# Side-chain replacements in a minibinder against a Rhodospirillales plasmid stabilization protein

The site on this Rhodospirillales plasmid stabilization protein posed a problem of mixed chemistry. Lysines and arginines surrounded nonpolar side chains and an aspartate, so an 88-residue minibinder had to accommodate charged and oily surfaces side by side. All structures here were modeled, and every effect on binding is a prediction rather than a measurement.

Target sequence: MGKHLDMKVELTKVAQKGLAKMPAKSRAALLGKLQAVAAAPFARHAFDVKALKGVQDTFRIRQGDWRAVYRVVRVEDSILVLIIDVRGEVYE

Starting binder, the first reference: NGVPMDEDDERAFREFAELARRYVPSPEAVEFLLELGEAILRLQGDKKAELYQRAPDVISDEQIEAVEDPELREQIKTMIAIARAMAD

This is the structural model for those sequences.
């Protein structure tokens, strides 16, 4: 039986800025997904978690047009959210 | 134009820029990585979406693996992965 070990969710400054830009409903939903992955970083989830190519232990989750990229940092017992941003649309 | 970076972000960007100029041999790749890095730090910018979409095409895996500094190499890999995630 595992201990009551949930990984911490840590955010970079860039990720904090991205989170603050999100509409409140989307932000709450994304935080729920981040907390779910922190509780079970390698388990299957009800939402799409994609491992990113070319890097270790780095994953993307989506919330609407928003993406969060995070890394599992085992030595720190944490997930480190590297960036939260909206999907790249070219406008002006 | 764009949103100003704070002092910590400017320092991080300057350090990245110094390493890229030193260790990335293609001047075109250096210029692209600086634009991409600034776009990531600002989370805004006229070209952000275009930079995300172009990133896998402008710097090849071979060019990345040629970077002698291991930490810079991993940082570039992370930036490209971020760009792909944001463009998808």
């Amino acid at each position: 039986m595992g201990k009551h070990l949930d990984m911490k969710v840590e955010l970079t400054k860039v990720a904090q800025k991205g989170l603050a830009k999100m509409p409140a409903k989307s932000r709450a939903a994304l935080l729920g997904k981040l907390q779910a992955v922190a509780a079970a970083p390698f388990a299957r989830h009800a939402f799409d978690v994609k491992a990113l190519k070319g890097v270790q232990d780095t994953f993307r989750i989506r919330q609407g047009d928003w993406r969060a990229v995070y890394r599992v940092v085992r030595v720190e017992d944490s997930i480190l959210v590297l960036i939260i941003d909206v999907r790249g649309e070219v406008y002006e | 134009n764009g949103v100003p970076m704070d002092e910590d972000d400017e320092r991080a960007f300057r350090e990245f820029a110094e390493l890229a100029r030193r260790y990335v041999p293609s001047p075109e790749a250096v210029e692209f990585l600086l634009e991409l890095g600034e776009a990531i730090l600002r989370l805004q910018g006229d070209k952000k979406a275009e930079l995300y979409q172009r990133a896998p095409d402008v710097i090849s895996d071979e060019q990345i693996e040629a970077v002698e500094d291991p930490e810079l190499r991993e940082q570039i890999k992370t930036m490209i992965a971020i760009a792909r995630a944001m463009a998808d």

## D6Q

The D6Q variant's predicted engagement with the target remained steady. Asp6, in the binder's opening loop, had formed a salt bridge with target Lys13, whereas neutral Gln6 simply rested against that lysine. The charge seemed dispensable, perhaps because binder Asp8 also paired with Lys13. The reference was kept.

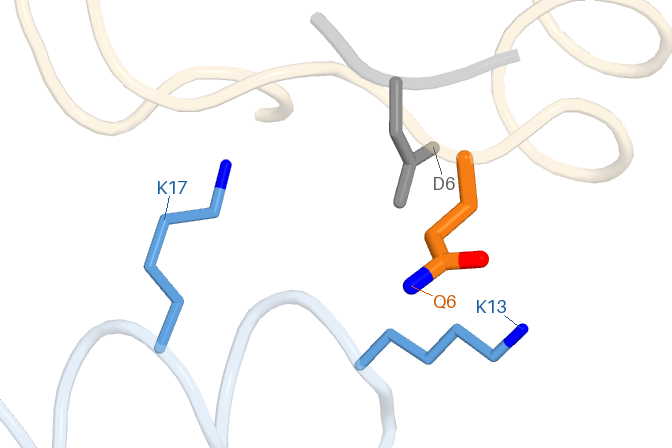
D6Q near target Lys13 and Lys17, with the old side chain gray, the new one orange and target residues blue. In every panel, a dashed line is a polar contact in that particular model; the text follows the consensus of the predictions, so the two can differ.

## D6W + M86Y

Predicted affinity following D6W + M86Y decreased relative to the reference. Trp6 exchanged the salt bridge to target Lys13 for a backbone hydrogen bond and contact with target Thr12. In binder helix 5, Tyr86 retained the methionine's contacts with target Arg67, Ile83 and Asp85, reached Val86, and hydrogen-bonded to the backbone of Arg67 and Asp85. Binder Asp88, however, lost its salt bridge to target Arg60. Neither replacement could be blamed alone, and both were discarded.

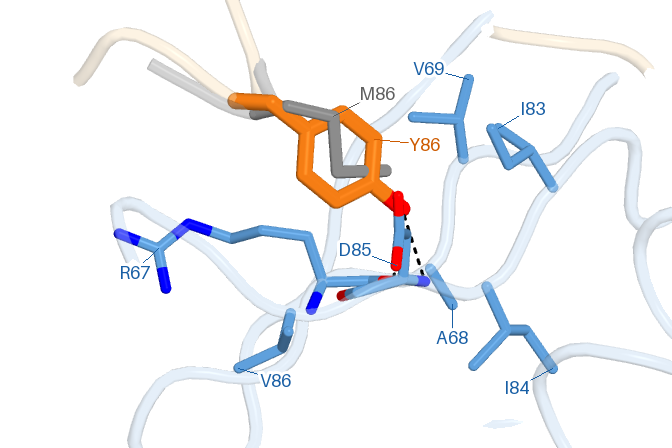
M86Y beside target Arg67, Ile83, Asp85 and Val86.

## L41V + L43Y

L41V + L43Y made no appreciable difference to modeled complex formation. Position 41, in binder helix 2, only grazed target Val14 and Lys17 with either side chain. Loop residue Leu43 had lain against target Val14, Lys17, Ile83 and Asp85, with a backbone hydrogen bond to Lys21. Tyr43 instead met Gly18 and Lys21 and hydrogen-bonded to Asp85, while binder Ile40 settled against target Val14. The new contacts apparently balanced the old, and the reference stood.

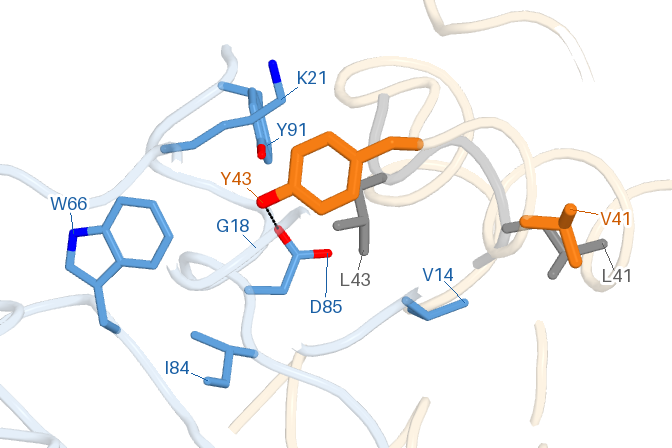
L41V + L43Y with target Val14, Gly18, Lys21 and Asp85.

## A81D + A85E

Engagement by the A81D + A85E variant was predicted to fade sharply. Both helix 5 alanines had touched target Leu52. Asp81 kept that contact but lost target Val55, and Glu85 formed salt bridges with target Lys50 and Arg60. Elsewhere, binder Leu43 lost its hold on target Val14, Lys21 and Ile83. Larger, charged side chains may have disturbed a close fit, at a cost the salt bridges could not repay. The pair was dropped.

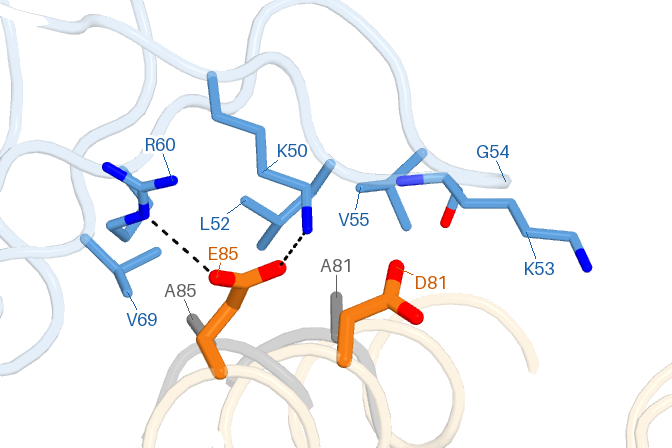
A81D + A85E among target Lys50, Leu52, Val55 and Arg60.

## I40M + R84E

Computed affinity was maintained after I40M + R84E. In helix 2, Met40 lay against target Ile83, which isoleucine had only brushed. In helix 5, Glu84 removed the like-charge proximity of Arg84 to target Lys53 but found no lasting partner. Although chemically reasonable, neither replacement was retained.

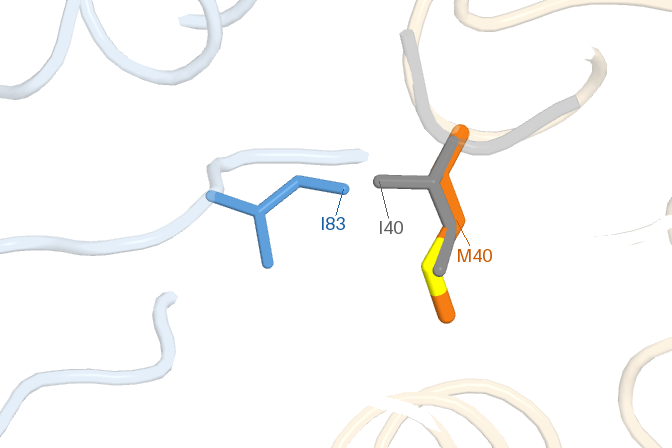
I40M beside target Ile83.

## I40F + L43I

For modeled complex formation, I40F + L43I brought a loss. Phe40 reached target Ile83, but Ile43 gave up leucine's broad contacts and only skimmed target Lys21 and Asp85. Branching nearer the backbone may have suited this loop poorly, although the phenylalanine could also have contributed. The reference was unchanged.

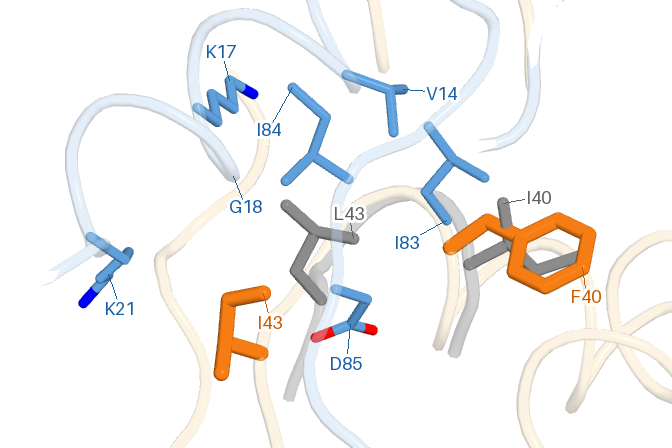
I40F + L43I facing target Val14, Lys17, Lys21, Ile83 and Asp85.

## D8N

The D8N variant was expected to engage the target about as well as the reference. The neutral amide in binder helix 1 lost the salt bridge to target Lys13 and scarcely met it. As with D6Q, a neighboring acid may have compensated. Asp8 was kept.

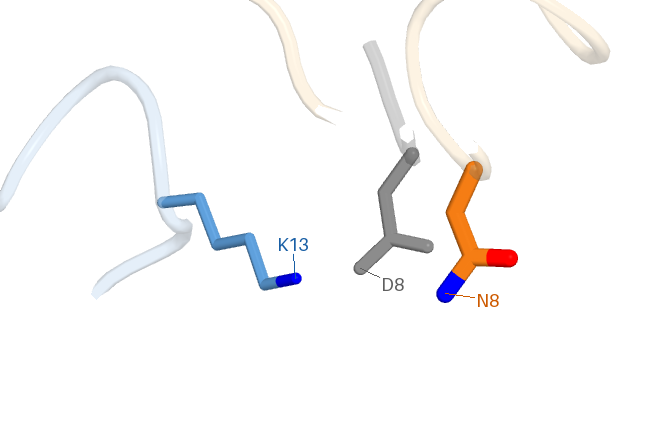
D8N beside target Lys13.

## A81D

Modeled affinity held level with A81D alone. Asp81 lay against target Leu52 and Gly54 and hydrogen-bonded to the backbone of Gly54 and Val55, which probably offset the cost of placing a charge there. Binder Glu74 also gained a salt bridge with target Arg71. This step implicated A85E, alone or in combination, in the earlier sharp decline. Ala81 remained.

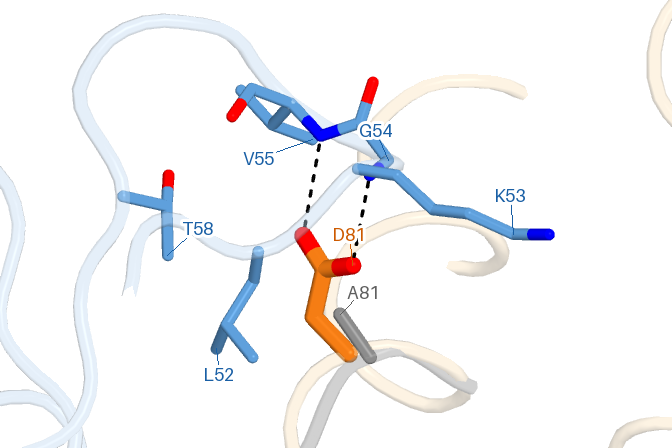
A81D beside target Leu52, Gly54 and Val55.

## E50Y

E50Y left predicted complex formation essentially unchanged. Glu50, in binder helix 3, had only grazed target Val90, and the tyrosine made no persistent contact. The position appeared peripheral, and the replacement was set aside.

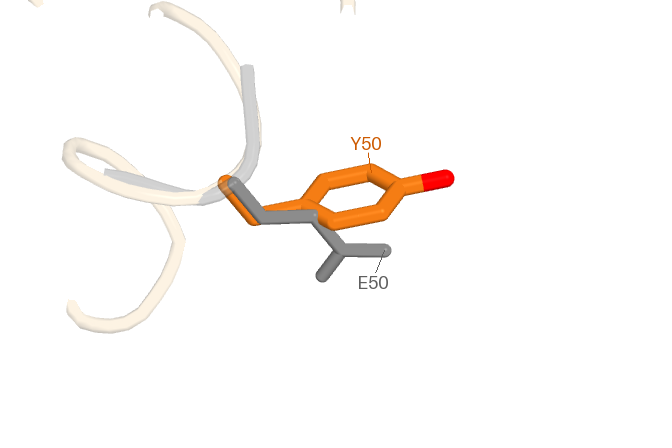
E50Y, with no target residue close enough to be drawn.

## K77W

The K77W variant's computed engagement stayed near that of the reference. Lys77, in helix 5, had brushed target Gly54 and Val55, whereas the broad indole lay on Lys53 and Gly54. Binder Asp61 gained a salt bridge with target Lys53, but binder Ala81 lost target Val55. The exchange seemed even and was not adopted.

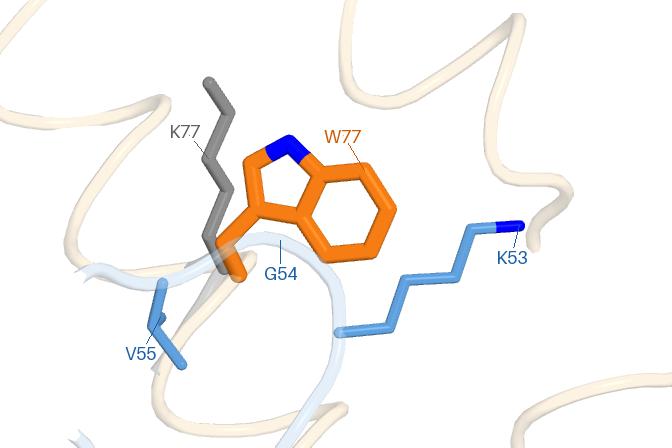
K77W beside target Lys53, Gly54 and Val55.

## T78D + R84L

Predicted affinity fell following T78D + R84L. In helix 5, Asp78 converted the threonine's hydrogen bond with target Arg71 into a salt bridge, while Leu84 removed the like charge near target Lys53 without making steady contact. Binder Asp88 also gained bonds to target Arg62. These seemingly favorable changes did not explain the decline, and the pair was rejected.

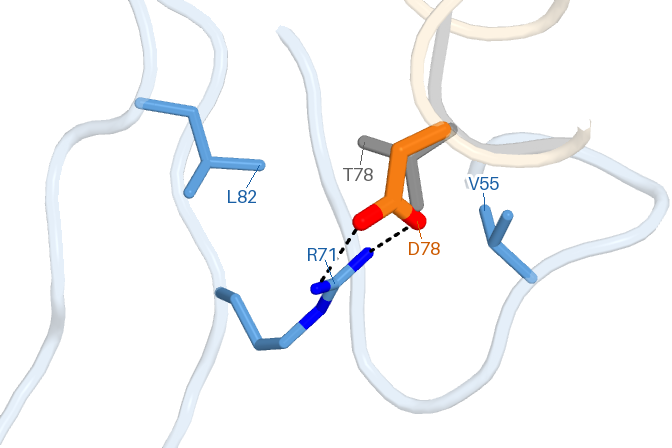
T78D among target Val55, Arg71 and Leu82.

## R42E + A81L

R42E + A81L caused a large loss in modeled complex formation. Position 42, in helix 2, had no stable target contact before or after, and Leu81 touched the same target Leu52 and Val55 as alanine. The contacts offered no clear cause. Crowding by leucine was conceivable, as was an indirect effect of the charge reversal. The reference stood.

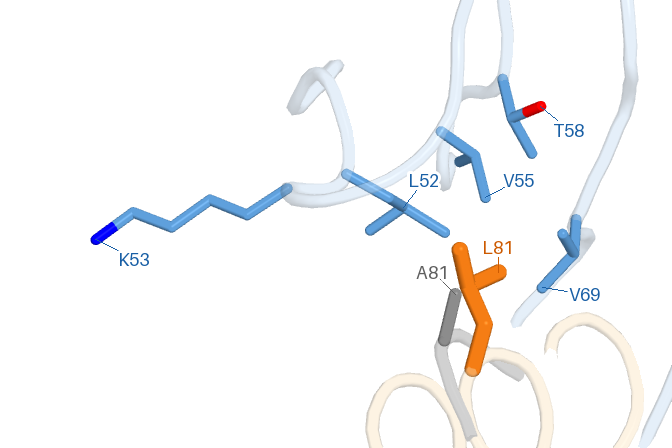
A81L beside target Leu52 and Val55.

## M86F

The M86F variant's engagement with the target was predicted to intensify. Phe86 preserved contact with target Arg67, Ile83 and Asp85, extended to Val86 and Arg87, and formed a backbone hydrogen bond with Arg87. Binder Gly45 gained backbone hydrogen bonds to target Asp85 and Gly88, while binder Lys48 and Tyr52 lost their bonds to Asp85. The flat ring plausibly covered this strand surface better than methionine. Tyrosine's earlier result might therefore have reflected its hydroxyl or the accompanying D6W. M86F entered the reference.

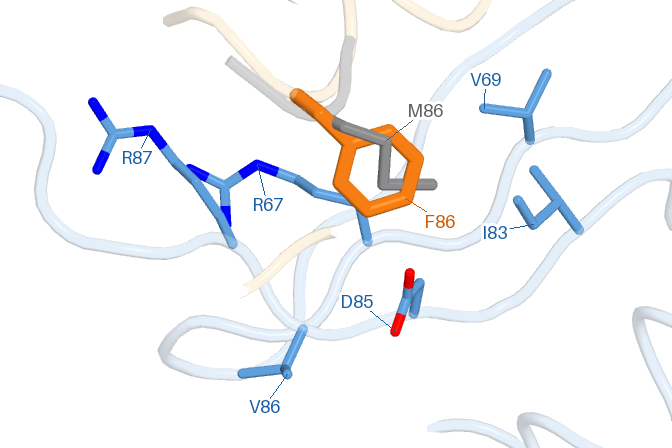
M86F among target Arg67, Ile83, Asp85, Val86 and Arg87.

## L43Q + T78V

Computed affinity dropped steeply after L43Q + T78V, and the binder shifted on the target. Polar Gln43 retained only target Lys17 from leucine's contacts. Val78, lacking a hydroxyl, lost the hydrogen bond to target Arg71. Binder Gly45 also lost its bond to target Asp85. Weakening separate anchors together probably unsettled the complex, though their shares were unresolved. The M86F reference was kept.

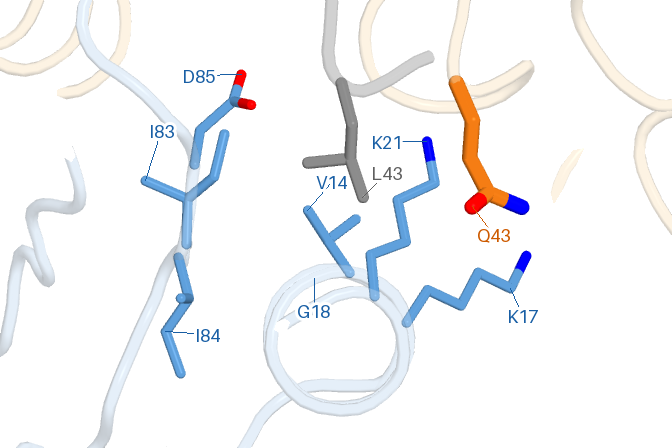
L43Q facing target Val14, Lys17, Ile83 and Asp85.

## D8E + Q53D

D8E + Q53D yielded a gain in predicted complex formation. The longer Glu8 preserved the salt bridge to target Lys13, which binder Asp9 now joined. Position 53, in helix 3, made no steady contact in either form. Binder Lys48 recovered its salt bridge to target Asp85 and touched Ile83, although binder Leu43 lost target Val14 and Lys21. Greater reach or added negative charge near a basic surface may have helped, but neither replacement was isolated. Both were carried forward.

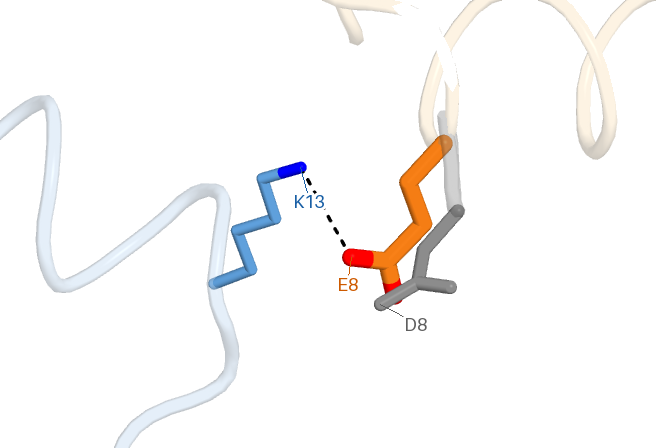
D8E beside target Lys13.

## K48F + R84W

The K48F + R84W variant's modeled engagement was little changed. In helix 3, Phe48 kept contact with target Ile83 but forfeited the salt bridge to Asp85. Trp84 lay against target Lys50 and Leu52, removing the arginine's like-charge approach to Lys50. Aromatic contact may have offset the lost polar bonds, and the reference was retained.

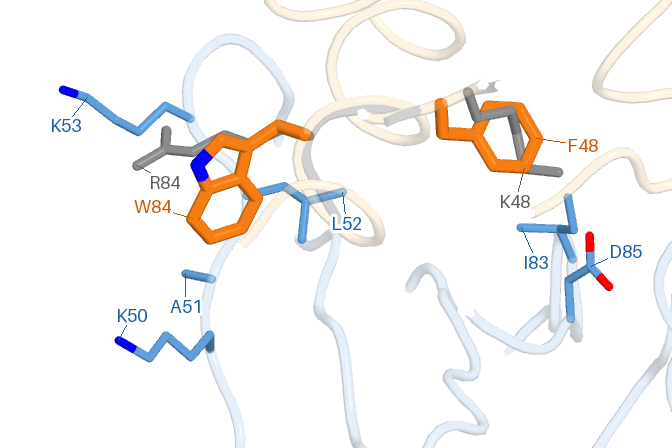
K48F + R84W with target Lys50, Leu52, Ile83 and Asp85.

## The final design and what the site favored

The best design carried D8E + Q53D + M86F. Its predicted binding was far better than that of the start, and its interface was modeled with confidence.

Final binder: NGVPMDEEDERAFREFAELARRYVPSPEAVEFLLELGEAILRLQGDKKAELYDRAPDVISDEQIEAVEDPELREQIKTMIAIARAFAD

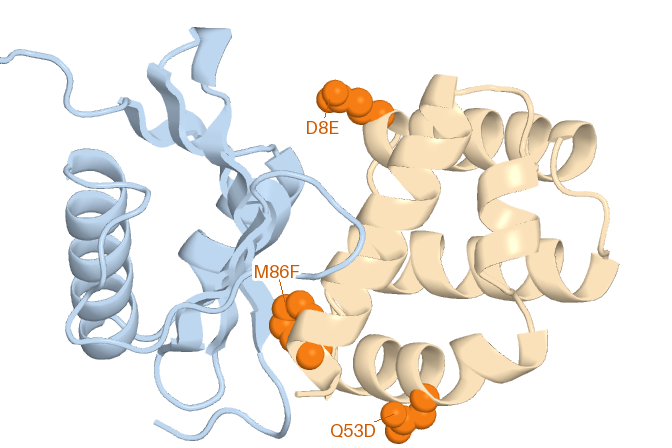
The final complex, with the target pale blue, the binder pale orange and side chains that differ from the start as orange spheres.

The predictions favored a nonpolar center on target Val69 and Ile83, supplied by binder Leu43, Ile82 and Phe86. Phenylalanine at 86 was the only replacement to give a predicted gain by itself. Leucine remained the choice at 43, where tyrosine was tolerated but isoleucine and glutamine appeared in poorer pairs. Facing target Leu52, the models favored a small side chain at binder position 85 and alanine or aspartate at 81. Threonine at 78 provided a hydrogen bond to target Arg71.

At the rim, the predictions favored acids at binder positions 6, 8 and 9 toward target Lys13 and Lys17, though the charge at either 6 or 8 could be spared. Binder Asp88 paired with target Lys50, and binder Lys48 with target Asp85. Positions 50, 77 and 84 appeared permissive. The models argued against enlarging the alanines at 81 and 85 together, against weakening the contacts of 43 and 78 together, and against assuming that an added salt bridge means tighter binding.